# A minibinder against a SET domain-containing protein

The target is a SET domain-containing protein.

Target sequence: MPELRVDSSPIAGRGLFAVESLPAGTVVLRPEAPVHETGPVNHACDPNLGWAGDALVALRDVAAGEELVVDYAMSTADPDWFLRCHCPSYRCRQMVEGTDWRIPQLQARYAGHWAPEVQRLVDSG

Starting binder sequence: GAIDRLVELLREIKANNGEATEEQMREIFQLKKQLSPEQKERFIFVMAGIRHDKMSPDEAEAILRQ

All structures and binding effects described here are computed rather than measured, and they may be mistaken.

## The target surface from Pro79 to Gln105

With E38Q and E41R, the binder is predicted to grip the target far worse than the starting design. In the starting binder's third helix, Glu41 rests against target Ile103, Pro104 and Gln105 and hydrogen-bonds to the Gln105 backbone, while Glu38 only grazes Pro104. The variant yields no reliable complex. Arginine may suit that backbone bond poorly, but the edits cannot be separated, and neither is kept.

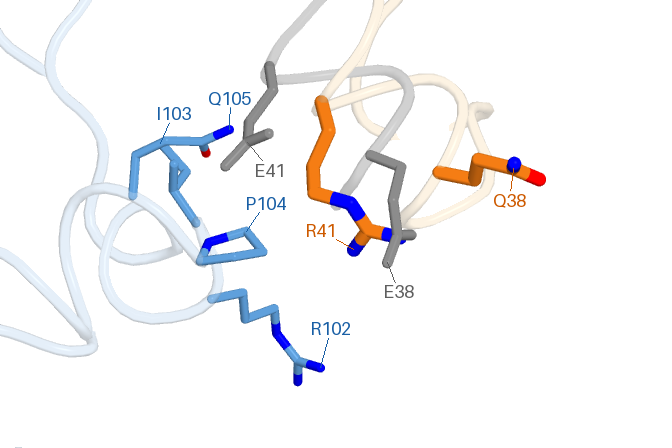
E41R and E38Q near target Arg102, Ile103, Pro104 and Gln105, with old side chains gray, new ones orange and target residues blue. These views use one predicted model apiece and draw its polar contacts as dashes; the text follows the consensus of the predictions, so the two can differ.

With F29H and R51H in place, predicted binding is stronger than for the running best. Binder Phe29, in the second helix, lies against target Asp80, Trp81, Phe82, Met95 and Glu97. Histidine retains the last three and adds hydrogen bonds to Glu97 and the Pro79 backbone, suggesting that a polar ring suits this partly polar site. Binder His51 touches target Gln94 as arginine did, and binder Lys40 gains a salt bridge to target Asp100. Both edits are carried forward.

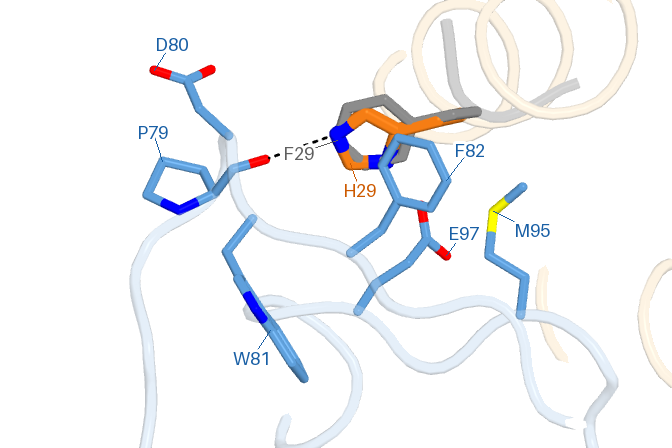
F29H among target Pro79, Phe82, Met95 and Glu97.

The H29W and K40E variant's predicted affinity sinks far below the running best, and no dependable pose emerges. Tryptophan is probably too large to reproduce the hydrogen bonds of binder His29. Binder Lys40 forms salt bridges with target Glu97 and Asp100, so glutamate there would be expected to turn attraction into repulsion.

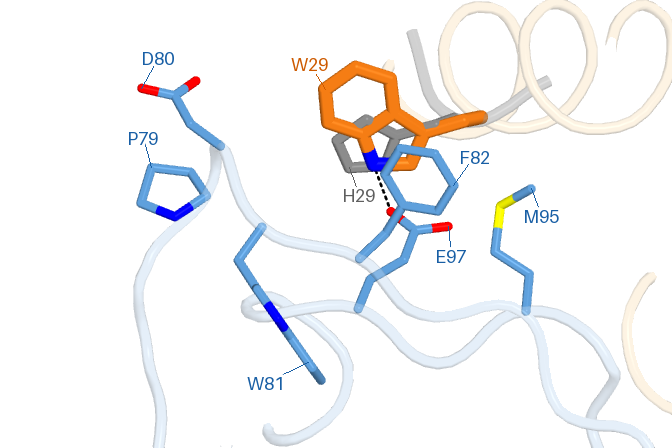
H29W among target Pro79, Phe82, Met95 and Glu97.

With H29K and H51S, the modelled grip is far worse, and the binder's placement is uncertain. Lysine could pair with target Glu97, but lacks the flat ring that binder His29 sets against Phe82 and Met95. Serine may be too short to reach target Gln94.

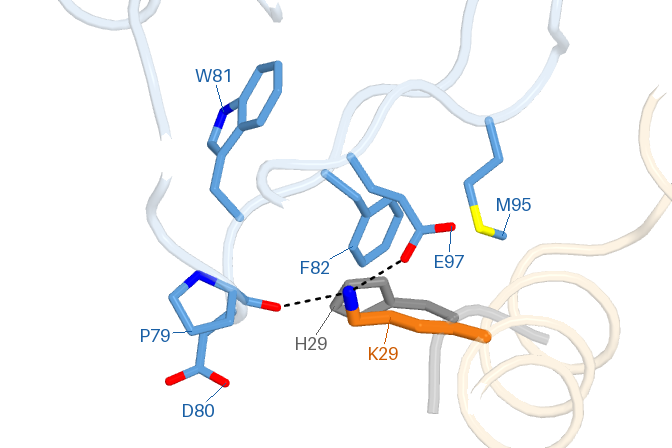
H29K beside target Phe82, Met95 and Glu97.

## The Gln94–Met95 segment and Gln105

With E41Q and M47F in place, computed binding is stronger than for the running best. Binder Gln41 preserves the hydrogen bond to the target's Gln105 backbone and adds close contact with that residue, so the bond evidently needs no negative charge. Binder Phe47 keeps methionine's backbone hydrogen bond to target Gln94 and also leans against it. These closer fits may outweigh the loss of binder Lys40's contacts with target Asp100 and Ile103. The pair is retained.

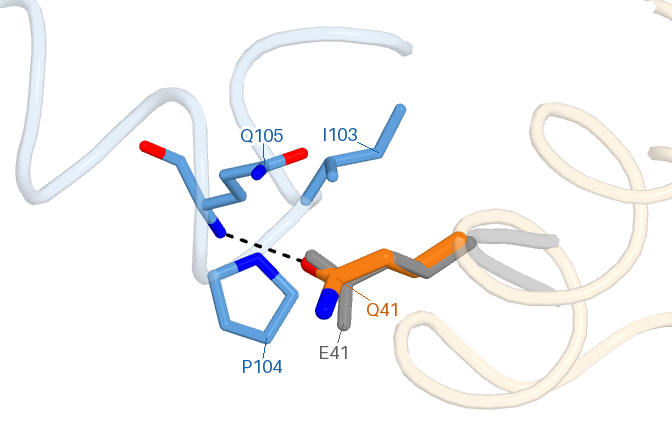
E41Q beside target Ile103, Pro104 and Gln105.

The I28Q and H51T variant's predicted affinity falls below the running best. Binder Gln28 still meets target Met95, Thr51 adds a hydrogen bond to target Gln94, and Lys40 recovers its lost contacts. The contacts thus leave the decline unexplained, although polar glutamine may be a poorer partner than isoleucine for methionine.

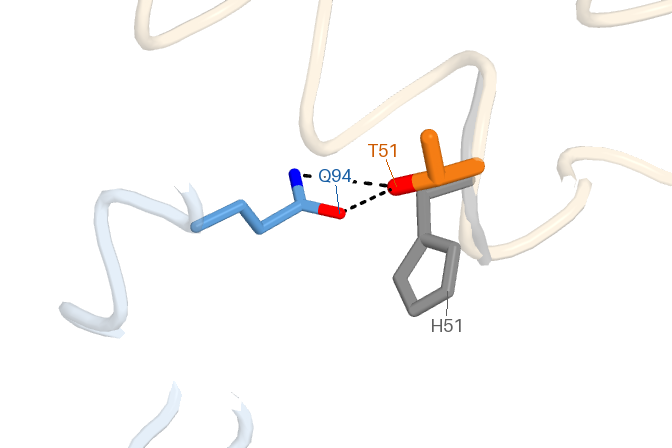
H51T beside target Gln94.

With M25D and F47Y, the binder is expected to hold the target far worse, and no credible complex forms. Binder Met25 covers target Phe82, Arg84 and Met95, a largely nonpolar patch where a short, charged aspartate would probably be costly. The effect of adding a hydroxyl to binder Phe47, next to target Gln94, cannot be judged separately.

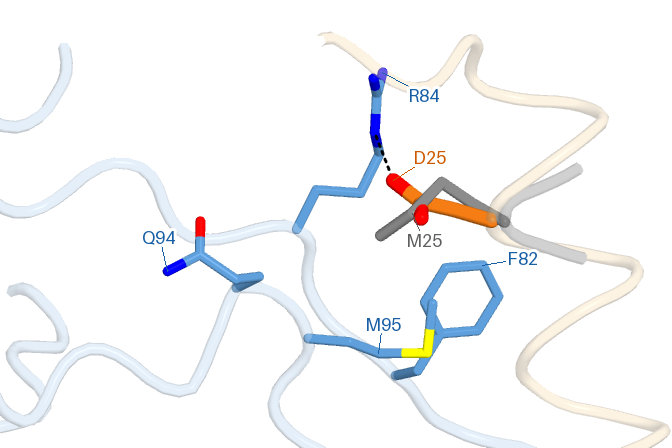
M25D near target Phe82, Arg84 and Met95.

With T21Y and A48Q in place, predicted binding is far weaker than for the running best. The binder's loop residue 21 only brushes target Arg84 in either form. Binder Ala48 has little contact with target Cys92 and Gln94, whereas glutamine hydrogen-bonds to the Cys92 backbone. Binder Pro37 leaves target Pro104, but these small changes hardly explain so large a drop.

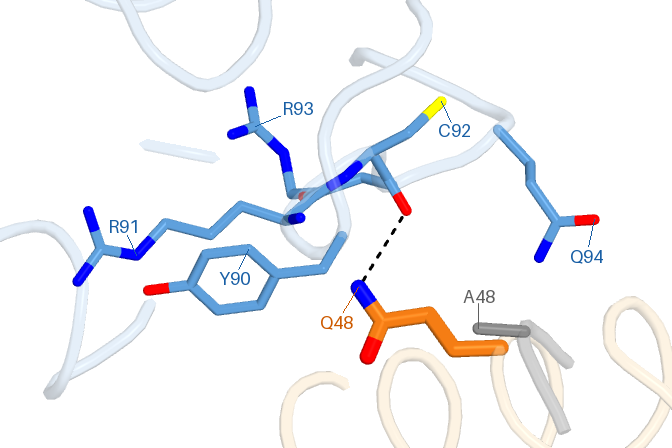
A48Q near target Cys92, Arg93 and Gln94.

The E22T, Q41M and I44M variant's computed affinity sinks far below the running best, with no trustworthy pose. Binder Glu22 makes only slight contact with target Arg84 at this stage, and Ile44 sits against target Arg93. Methionine at binder position 41 cannot replace glutamine's hydrogen bond to target Gln105, which is one plausible cause.

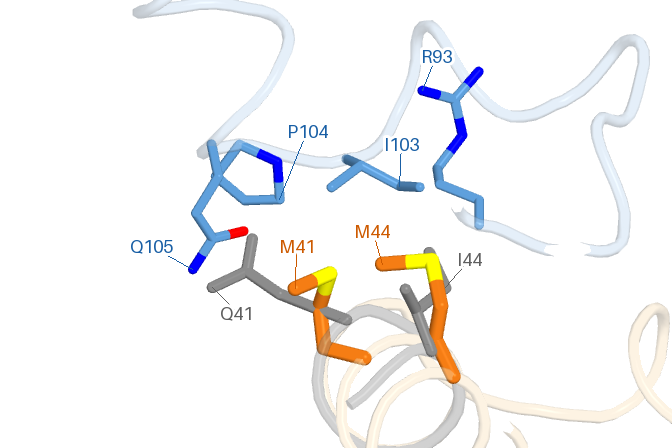
Q41M and I44M near target Arg93, Ile103 and Gln105.

## The Asp80 loop and the Arg102–Gln105 stretch

With R26V and K33M, the predicted grip is worse. Binder Arg26 lies against target Phe82, which the shorter valine scarcely reaches. Binder Lys33 forms a salt bridge with target Asp80, whereas neutral methionine merely skims Pro79. Either loss could account for the result.

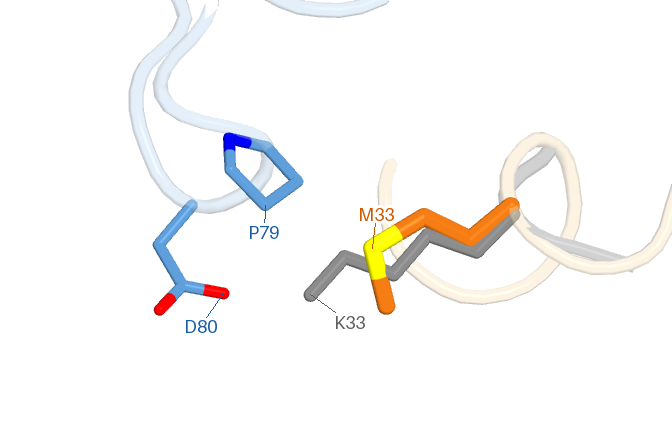
K33M near target Pro79 and Asp80.

With I28P and K33H in place, modelled binding is far weaker than for the running best, and the complex is poorly defined. Proline probably distorts the binder's second helix where Ile28 meets target Met95. Histidine, mostly uncharged, is also a doubtful replacement for lysine opposite target Asp80.

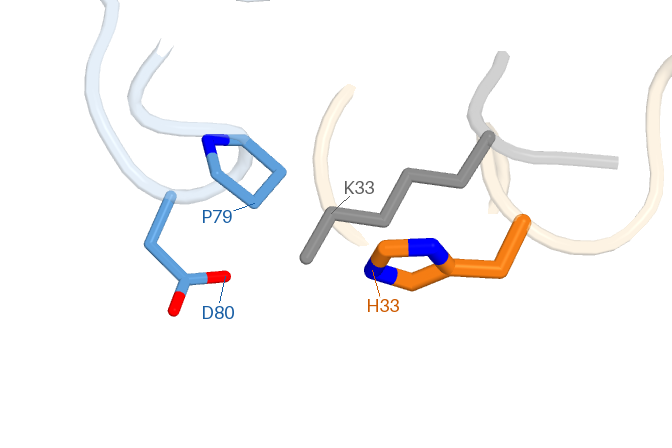
K33H near target Pro79 and Asp80.

The K32Q and Q41F variant's predicted affinity drops below the running best. Binder Gln32 stays against target Glu97 but loses lysine's salt bridge. Phe41 still touches target Ile103 and Gln105 but loses the backbone hydrogen bond. Binder Lys40 shifts toward target Asp100 and Ile103, giving up its bond to Thr99, and apparently does not compensate.

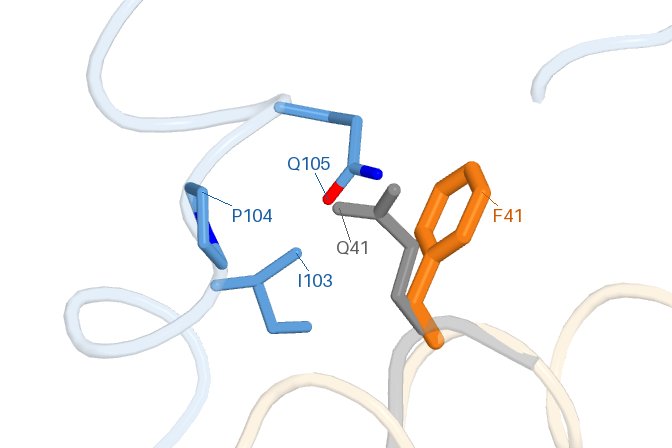
Q41F beside target Ile103, Pro104 and Gln105.

With E22V and Q41V, the computed grip is far worse. Binder residue 22 remains marginal to target Arg84. Valine at binder position 41 loses the hydrogen bond and hardly reaches target Ile103 or Gln105, while Pro37 separates from target Arg102 and Pro104. This end of the third helix seems to loosen.

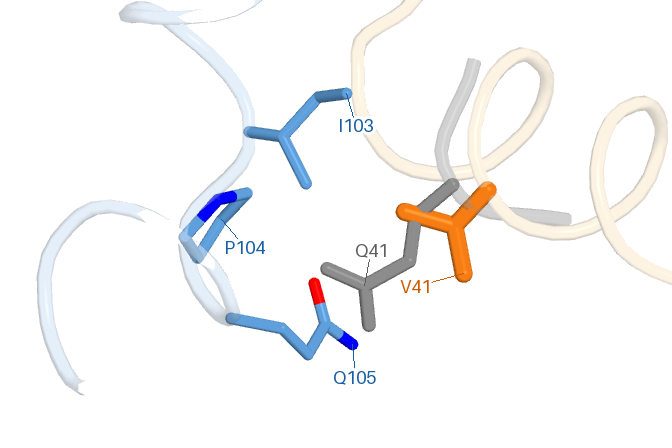
Q41V near target Ile103, Pro104 and Gln105.

With K33H and H51S in place, predicted binding is far weaker than for the running best. Binder His33 trades the salt bridge with target Asp80 for contact with Pro79 and a hydrogen bond to its backbone. Ser51 makes only glancing contact with target Gln94. Binder Pro37 and Gln41 also lose contacts along target Arg102 to Pro104, suggesting a wider shift.

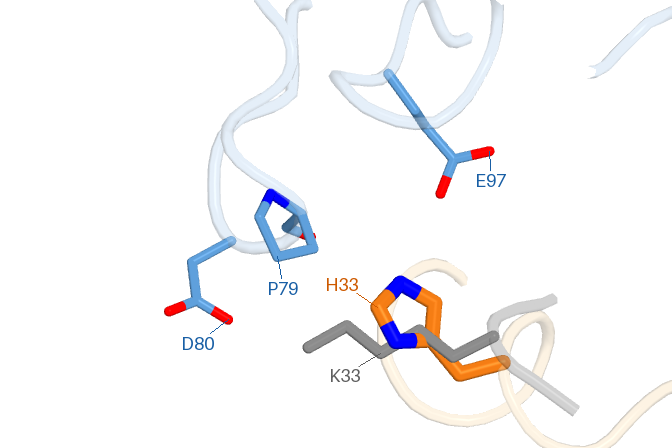
K33H near target Pro79, Asp80 and Glu97.

The K33E, Q41R and A48M variant's expected affinity sinks far below the running best, and its pose is unresolved. Binder Glu33 would face the like charge of target Asp80, Arg41 displaces the glutamine bonded to target Gln105, and Met48 adds bulk near target Cys92 and Gln94. Any of these could contribute.

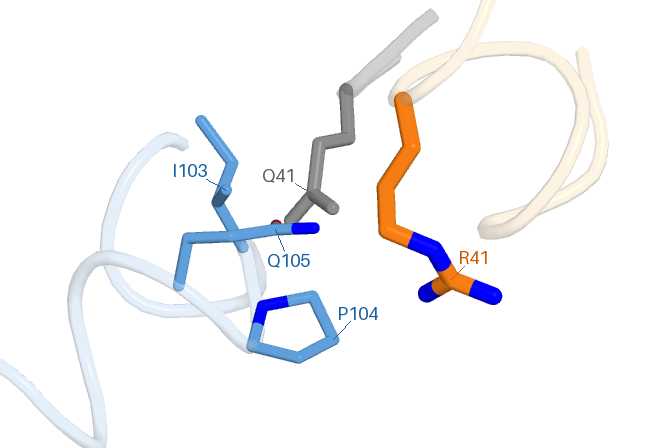
Q41R near target Ile103, Pro104 and Gln105.

## The target surface from Tyr90 to Glu97

With K32M and I44V, the binder is predicted to grip the target better. Binder Met32 stays against target Glu97 without the salt bridge, and the smaller Val44 still meets target Arg93. Elsewhere in the binder, His29 gains contact with target Asp80, Lys40 settles against Thr99, and the Leu35 backbone hydrogen-bonds to Arg102, although Pro37 leaves Pro104. A subtle reseating of the helices may explain the gain. Both edits go forward.

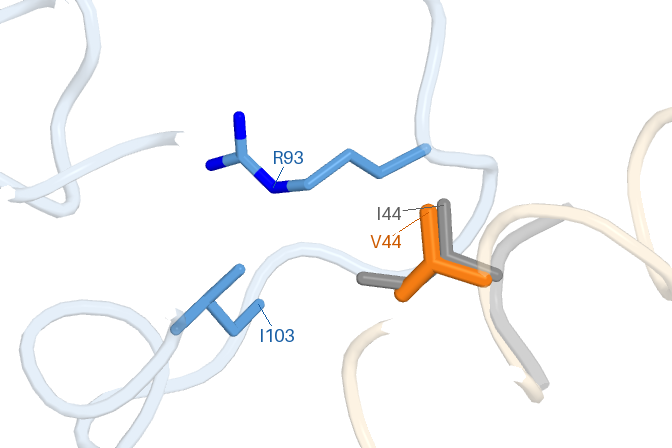
I44V near target Arg93 and Ile103.

With M32K, H52R and K54E in place, computed binding is stronger than for the running best. Binder Lys32 restores the salt bridge to target Glu97, while the recent His29–Asp80 and Leu35–Arg102 contacts disappear. Binder His52 and Lys54 had no lasting target contact. Their replacements, Arg52 in the third helix and Glu54 in the following loop, both lie against target Tyr90 and hydrogen-bond to it, and Arg52 also bonds to its backbone. This extension of the interface plausibly contributes, and all three edits are kept.

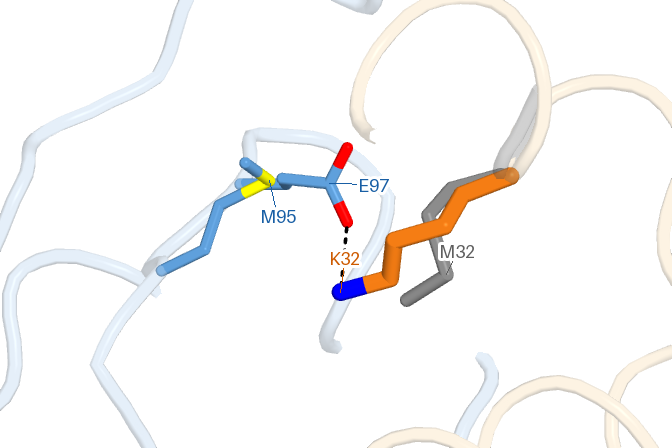
M32K beside target Met95 and Glu97.

## What the predictions favor

The best design overall carries F29H, E41Q, I44V, M47F, R51H, H52R and K54E. Its predicted binding is far stronger than that of the starting design, and its interface is modelled with confidence.

Final binder sequence: GAIDRLVELLREIKANNGEATEEQMREIHQLKKQLSPEQKQRFVFVFAGIHRDEMSPDEAEAILRQ

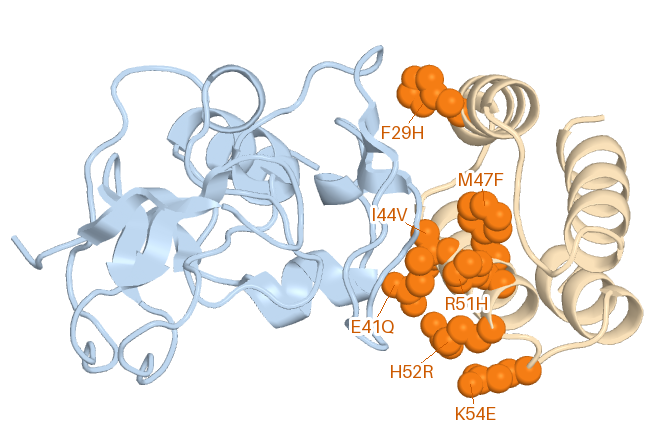
The final complex, with the target pale blue, the binder pale orange and side chains that differ from the start as orange spheres.

Because every trial combines edits, preferences at single positions remain inferences. Along the binder's second helix, the predictions favor nonpolar Met25 and Ile28 over target Met95, a long Arg26 against Phe82, and a compact polar ring, His29, that bonds to Pro79 and Glu97. The acidic target residues Asp80, Glu97 and Asp100 are matched by binder Lys33, Lys32 and Lys40, although methionine is tolerated at position 32.

Along the third helix, the favored residues are Gln41 to bond to the target's Gln105 backbone, a branched nonpolar Val44 against Arg93, and the rings of Phe47 and His51 beside Gln94. Long polar side chains at binder positions 52 and 54 engage target Tyr90.

The predictions argue against acidic residues at binder positions 25, 33 and 40, proline within the second helix, and tryptophan or lysine at 29. They also disfavor arginine or nonpolar residues at 41, larger side chains at 48, short ones at 51, and giving up the lysine opposite target Asp80.